User: What surface does this minibinder cover on its target, a BlaI/MecI/CopY family transcriptional regulator from Actinomycetota?

Target: MSAMSPLQGDLQVQVMAVMWRRDEATVDDVRQGLPPRYRGAYTTVQTVLNRLVERGLLKRRKAGKLVQYRAAISEATYVASTVEHALAGASSGARDAVLAQLLGSMDDDQVDELRRLRKDLDEKRR

Starting binder: MTLEEMLRKVLEIKRSARADIRRLEREVREAERRGEDPEIVEALKDALNREEVKLAVADQLEAAIRQSLREEEARRGQ

Co-folded model of the target and the binder:
């Protein structure tokens, strides 16, 4: 299973979300960063982390007796690669139809979100 | 929406995202330098990450649109 395949299972998604917000993390750091409903046993989280290393989404190193994990690729890179992979597998007709639908819907949502964020940041700086 | 219209839209999204990334990078540096409230710093970093994701996705959409345009051109020229 390659790093560019979609994440499988809610736990893998939650673990990667933790890892993309941190520089490095131990198994216990990840466990504490997970939402309570996903906070599993040490060995369960360790197994998921090691599977994500095998997929190339994480790297690990030993720091004394502890293993430290870090993201091997950014969230931006990962999301972009899943989009590329999905589009590359589609027929040209389906690809064009999906592109038209996505670009039509992205325009309104993205503009509104950017305007709200800019106002919030400007107000806090003043 | 035609392929050419899609391309123009994607290029506009990319231009806007690039400008916002440059601005947000500066704002993060300034907020960290001033020792701003950590919640404000995290909000800025989240916004920066969202713009980076948007730009990366837009790059892939552009590549797909350009591939479709090349395929269309090949069909007409044959």
């Amino acid at each position: 299973m390659s790093a560019m395949s979609p994440l499988q299972g809610d736990l893998q998604v939650q673990v990667m979300a933790v890892m993309w917000r941190r520089d490095e993390a131990t198994v216990d750091d990840v466990r504490q960063g997970l939402p309570p409903r996903y906070r599993g046993a040490y060995t369960t989280v360790q197994t998921v982390l090691n599977r994500l290393v095998e997929r190339g989404l994480l790297k690990r190193r030993k720091a004394g007796k502890l293993v430290q994990y870090r993201a091997a690729i950014s969230e931006a890179t990962y999301v972009a690669s899943t989009v590329e992979h999905a589009l590359a597998g589609a027929s040209s007709g389906a690809r064009d139809a999906v592109l038209a639908q996505l670009l039509g819907s992205m325009d309104d949502d993205q503009v509104d979100e950017l305007r709200r964020l800019r106002k919030d940041l400007d107000e806090k700086r003043r | 929406m035609t392929l050419e219209e899609m391309l123009r839209k994607v290029l506009e999204i990319k231009r806007s995202a690039r400008a916002d990334i440059r601005r947000l990078e500066r704002e993060v540096r300034e907020a960290e330098r001033r020792g701003e409230d950590p919640e404000i710093v995290e909000a800025l970093k989240d916004a920066l990450n969202r713009e980076e994701v948007k730009l990366a996705v837009a790059d892939q959409l552009e590549a797909a649109i350009r591939q479709s345009l090349r395929e269309e051109e090949a069909r007409r020229g044959q």

Advisor: The site is mostly helical, mixing hydrophobic and charged side chains. All structures and binding changes here are computed predictions, not observations. The starting binder, 78 residues with two helices, has no reliable placement on the target.

User: What do R50→E and E71→Q do in the binder's second helix?

Advisor: They are predicted to weaken binding. Neither version docks reliably, so contacts cannot say why.

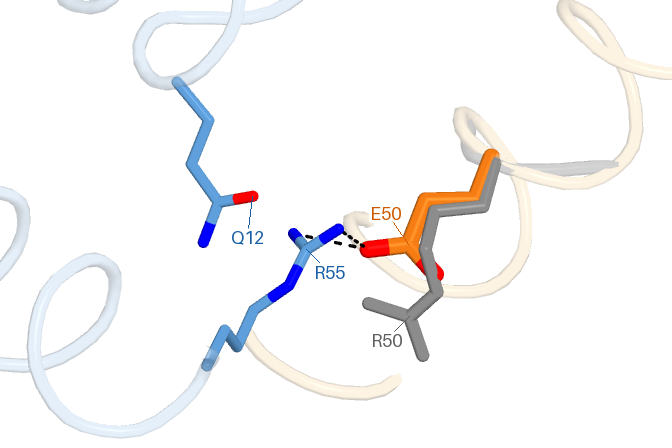
R50→E near target Q12 and R55, with the old binder overlaid on the new pose, the old side chain gray, the new orange and target residues blue. In every panel, a dashed line is a polar contact in that particular model; the text counts only contacts that most of the models share.

User: And K9→Y in the first helix, with I65→M in the second?

Advisor: This pair is predicted to be harmful relative to the start, with no dependable pose to interpret.

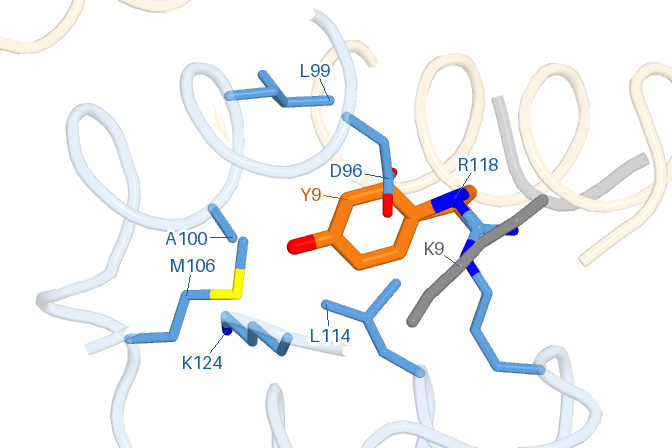
K9→Y with target residues including L99, A100 and M106.

User: What about V53→P with K54→A?

Advisor: The design is predicted to bind more weakly and remains unplaced. Proline may disrupt the second helix, though neither replacement is isolated.

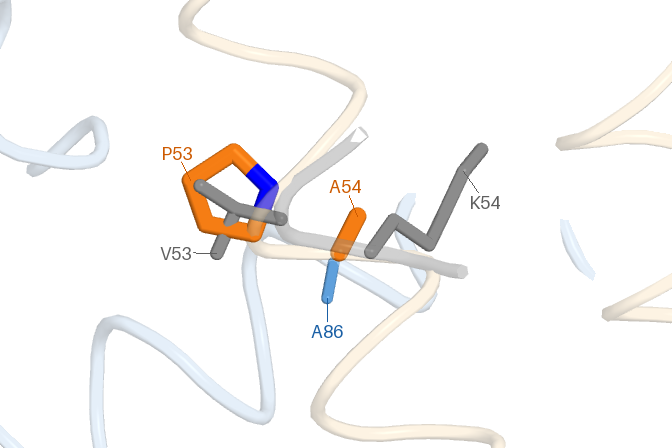
V53→P and K54→A near target A86, with the old binder overlaid on the new pose.

User: And E71→P, near that helix's end?

Advisor: It is predicted to destabilize the complex, again without a trustworthy pose. The start remains the current lead.

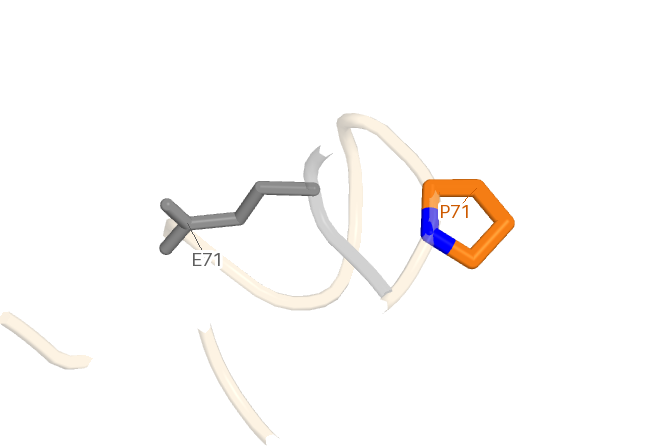
E71→P, with the old binder overlaid on the new pose and no target residue nearby.

User: What happens with E12→R and E42→Q, one in each helix?

Advisor: Predicted binding is far tighter, and this design becomes the current lead. A definite pose appears, with binder R12 grazing target D107 and binder Q42 resting against target R21. Losing two negative charges may ease repulsion from the target's acidic residues, but neither replacement can take sole credit.

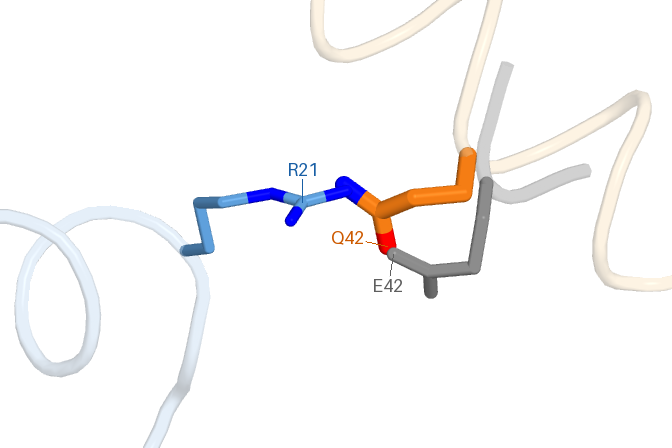
E42→Q beside target R21.

User: Binder N49, in the second helix, hydrogen-bonds to target E75. How does N49→T fare?

Advisor: It is predicted to be harmful. Threonine still touches target E75 but loses the hydrogen bond, probably because its reach is shorter.

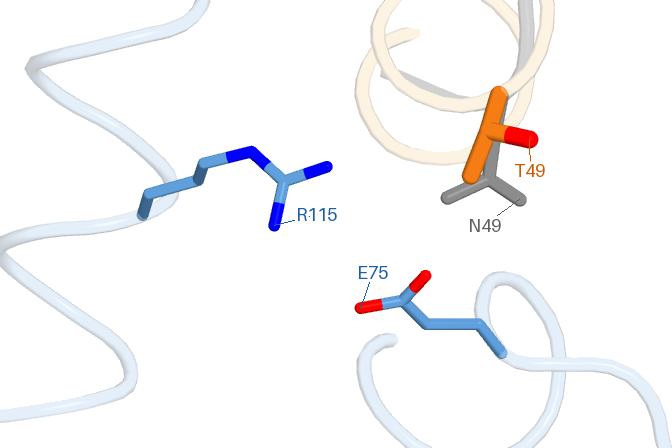
N49→T with target E75 and R115.

User: Binder K9 lies against target L103 and D107, hydrogen-bonding to the former's backbone and forming a salt bridge with the latter. What about K9→W?

Advisor: The design is predicted to bind far more weakly, and its placement becomes uncertain. The bulky, uncharged ring probably fits poorly where slender lysine sits.

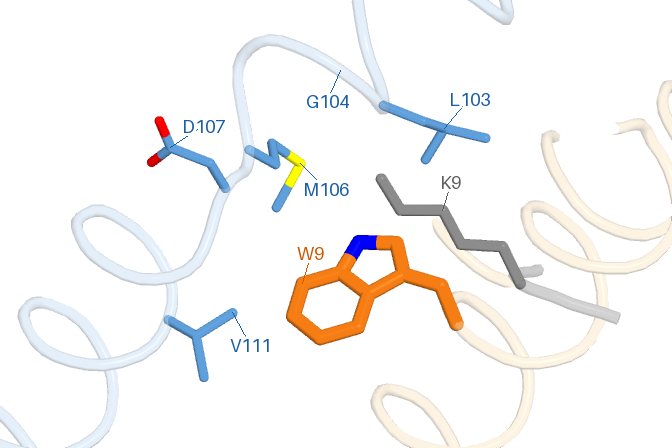
K9→W near target L103, M106 and D107.

User: And K9→R with E52→R, where binder E52 only grazes target A76?

Advisor: Together they are predicted to destabilize the complex greatly. The pose changes: binder R9 meets target L117 and forms a salt bridge with target E113, while binder R52 skims target E75 and A76. The pair may favor a poorer arrangement.

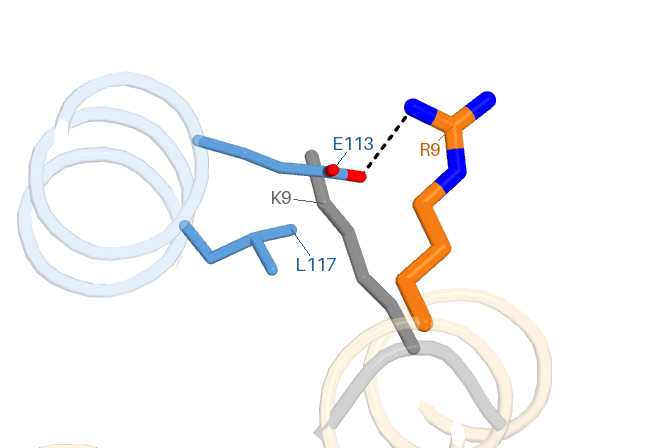
K9→R with target E113 and L117, the old binder overlaid on the new pose.

User: Binder V57, in the second helix, touches target V83. What does V57→I do?

Advisor: It is predicted to be harmless but no better, so valine stays. Isoleucine reaches target V79, V83 and M106, and binder K54 also gains contact with M106. This hydrophobic patch apparently has room to spare.

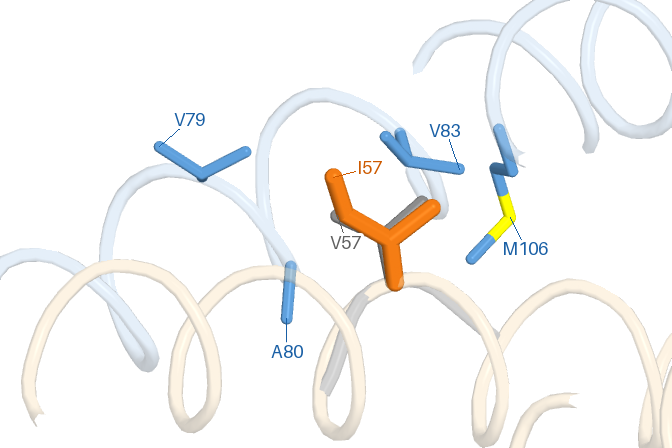
V57→I among target V79, A80, V83 and M106.

User: Binder M6 rests on target L99, A100 and L103, and binder Q60 on target A80 and E84. What about M6→I with Q60→H?

Advisor: Much weaker binding is predicted, with no reliable pose. Branched isoleucine or ring-shaped histidine may fit less well than the flexible originals, but their effects cannot be separated.

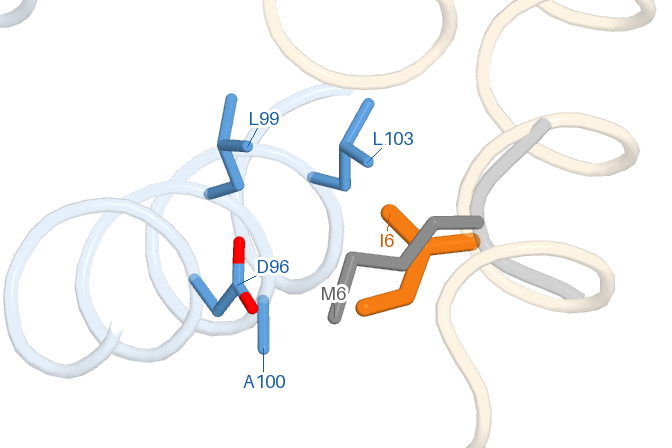
M6→I near target L99, A100 and L103, with the variant overlaid on the earlier pose.

User: What does K9→R alone do at the contact with target L103 and D107?

Advisor: Predicted binding is about unchanged, and the current lead stands. Arginine keeps contact with target L103 without lysine's polar bonds, while binder V57 gains target M106. The earlier pair's harm therefore seems to involve E52→R, alone or in combination.

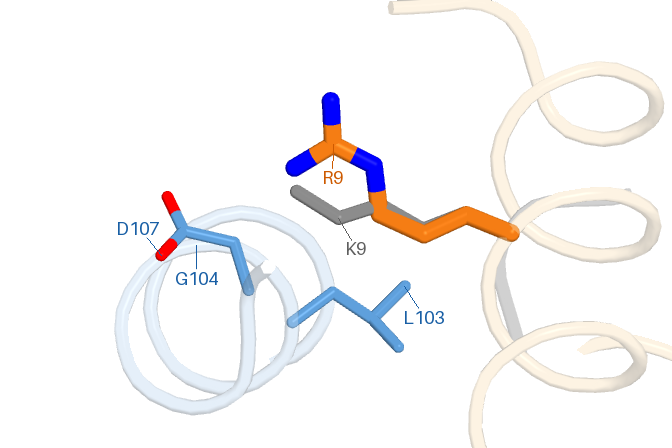
K9→R beside target L103, G104 and D107.

User: Binder Q42 touches target R21, and binder V53 sits against target E75, A76 and V79. How do Q42→R and V53→R fare?

Advisor: They are predicted to be very harmful. Binder R42 holds no lasting contact, and binder R53 forms a salt bridge with target E75 but leaves V79. Binder M6 also loses target L99, and binder K9 its backbone hydrogen bond. Repulsion from target R21 and poorer hydrophobic packing could both contribute.

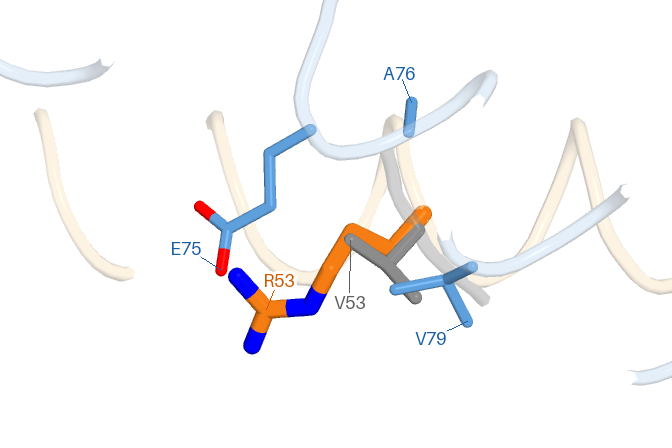
V53→R with target E75, A76 and V79.

User: Binder D20, in the first helix, just brushes target L114. What about D20→A?

Advisor: It is predicted to stabilize the complex and is carried forward. Alanine's contact is equally faint, but binder E36 gains a salt bridge to target R125 while binder K9 loses its bridge to target D107. Local contacts do not explain the gain; alanine's preference for helices might.

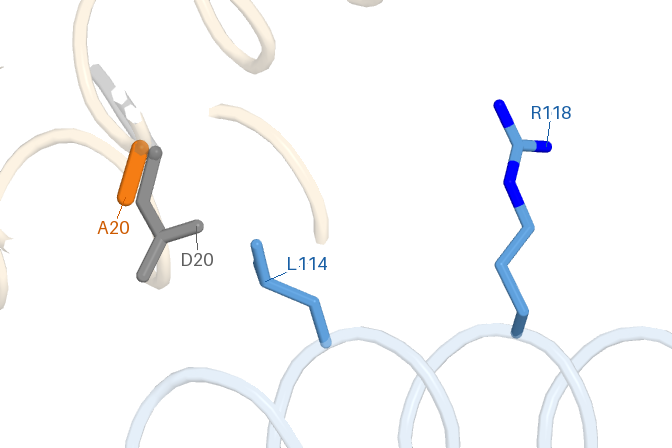
D20→A near target L114 and R118.

User: Binder A43, in the second helix, lightly touches target L117 and L121. And A43→F?

Advisor: The replacement is predicted to be harmless, without benefit, and is not kept. The ring lies against target L117, D120, L121 and K124, but binder E27 loses its salt bridge to target R118, perhaps offsetting the added packing.

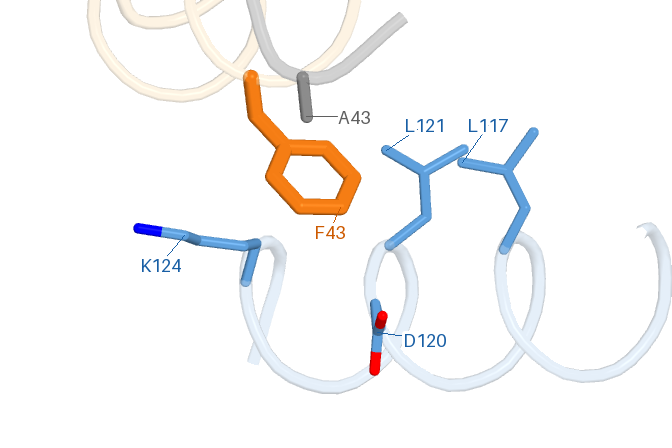
A43→F among target L117, D120, L121 and K124.

User: What about E27→L with V53→A, at that bridge to target R118 and the patch around target V79?

Advisor: They are predicted to destabilize the complex severely, leaving no dependable pose. Leucine cannot form the bridge and alanine fills less space, so either or both could be responsible.

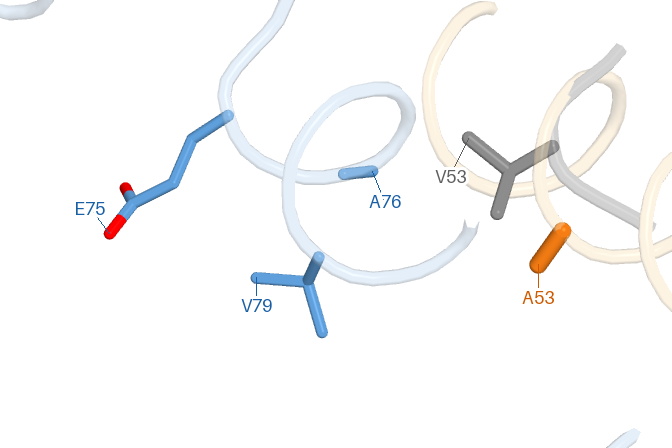
V53→A with target E75, A76 and V79.

User: In the current lead, binder K9 touches target L103 and hydrogen-bonds to its backbone. What does K9→R do here?

Advisor: This design is predicted to bind far more weakly. The pose shifts, with binder R9 against target L117 and salt-bridged to target E113. Binder E27, E36 and Q42 lose target R118, R125 and R21, respectively. Only D20→A distinguishes this from the harmless case, so arginine's effect appears to depend on the rest of the binder.

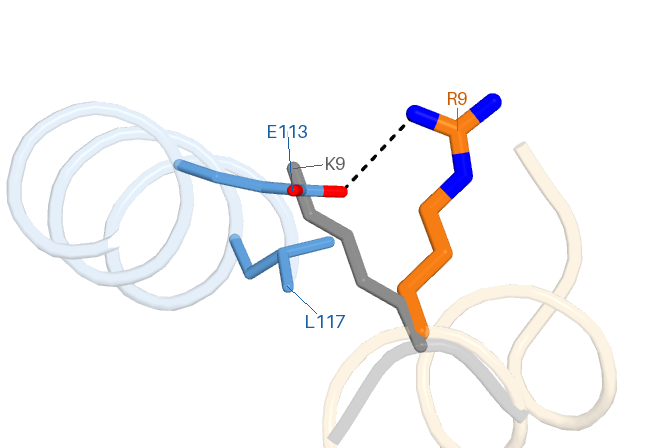
K9→R near target E113 and L117, with the old binder overlaid on the new pose.

User: Binder E51, in the second helix, scarcely reaches target Q110. What does E51→Q do?

Advisor: It is predicted to be helpful and is kept. Binder Q51 hydrogen-bonds to target Q110, and binder K54 gains a salt bridge to target E113. An amide can donate hydrogen bonds, and removing the negative charge may free that lysine to pair with the target.

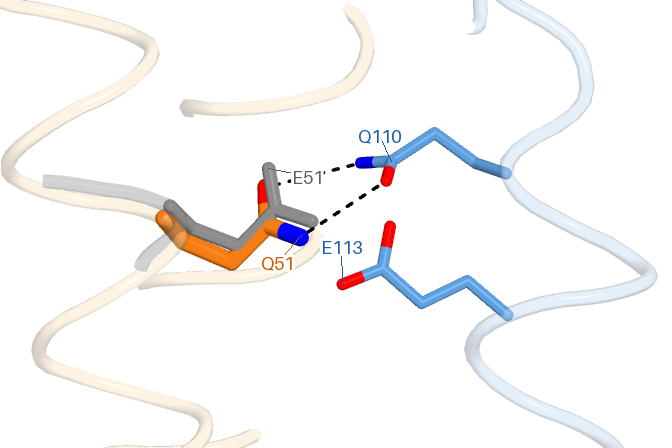
E51→Q with target Q110 and E113.

User: Which design is best overall?

Advisor: The one carrying E12→R, D20→A, E42→Q and E51→Q, which is predicted to bind far more tightly than the start.

Its sequence: MTLEEMLRKVLRIKRSARAAIRRLEREVREAERRGEDPEIVQALKDALNRQEVKLAVADQLEAAIRQSLREEEARRGQ

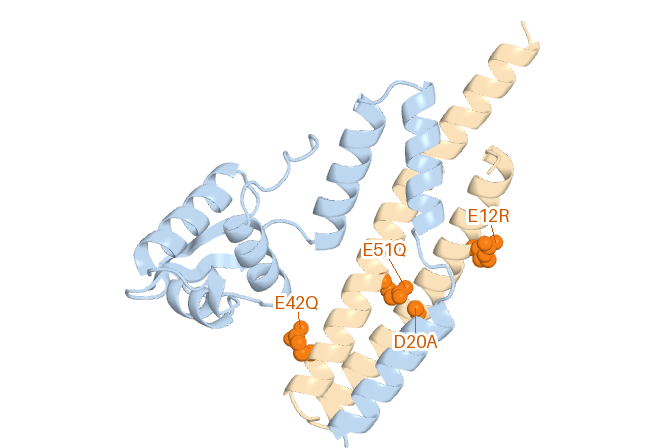
The final complex, with the target pale blue, the binder pale orange and side chains that differ from the start as orange spheres.

User: What does this target want from a binder?

Advisor: The predictions favor a hydrophobic core: binder M6, V10, I13, L61 and I65 over the patch of target L99, L103 and M106, with binder V53 and V57 against target V79 and V83. Position 57 accepts valine or isoleucine, while most of these positions are never varied alone.

Around that core, they favor matched charges, with binder E27, E36, D46 and E71 facing target R118, R125, R21 and R95, respectively, and binder R50 and K54 facing target E113. Amides suit binder positions 42, 49 and 51, alanine suits 20, and lysine is the safest choice at 9.

They argue against proline in the second helix, aromatic bulk at binder position 9, and the tested combinations that replace binder M6 or V53. Extra contact alone, as at binder positions 43 and 57, brings no predicted gain.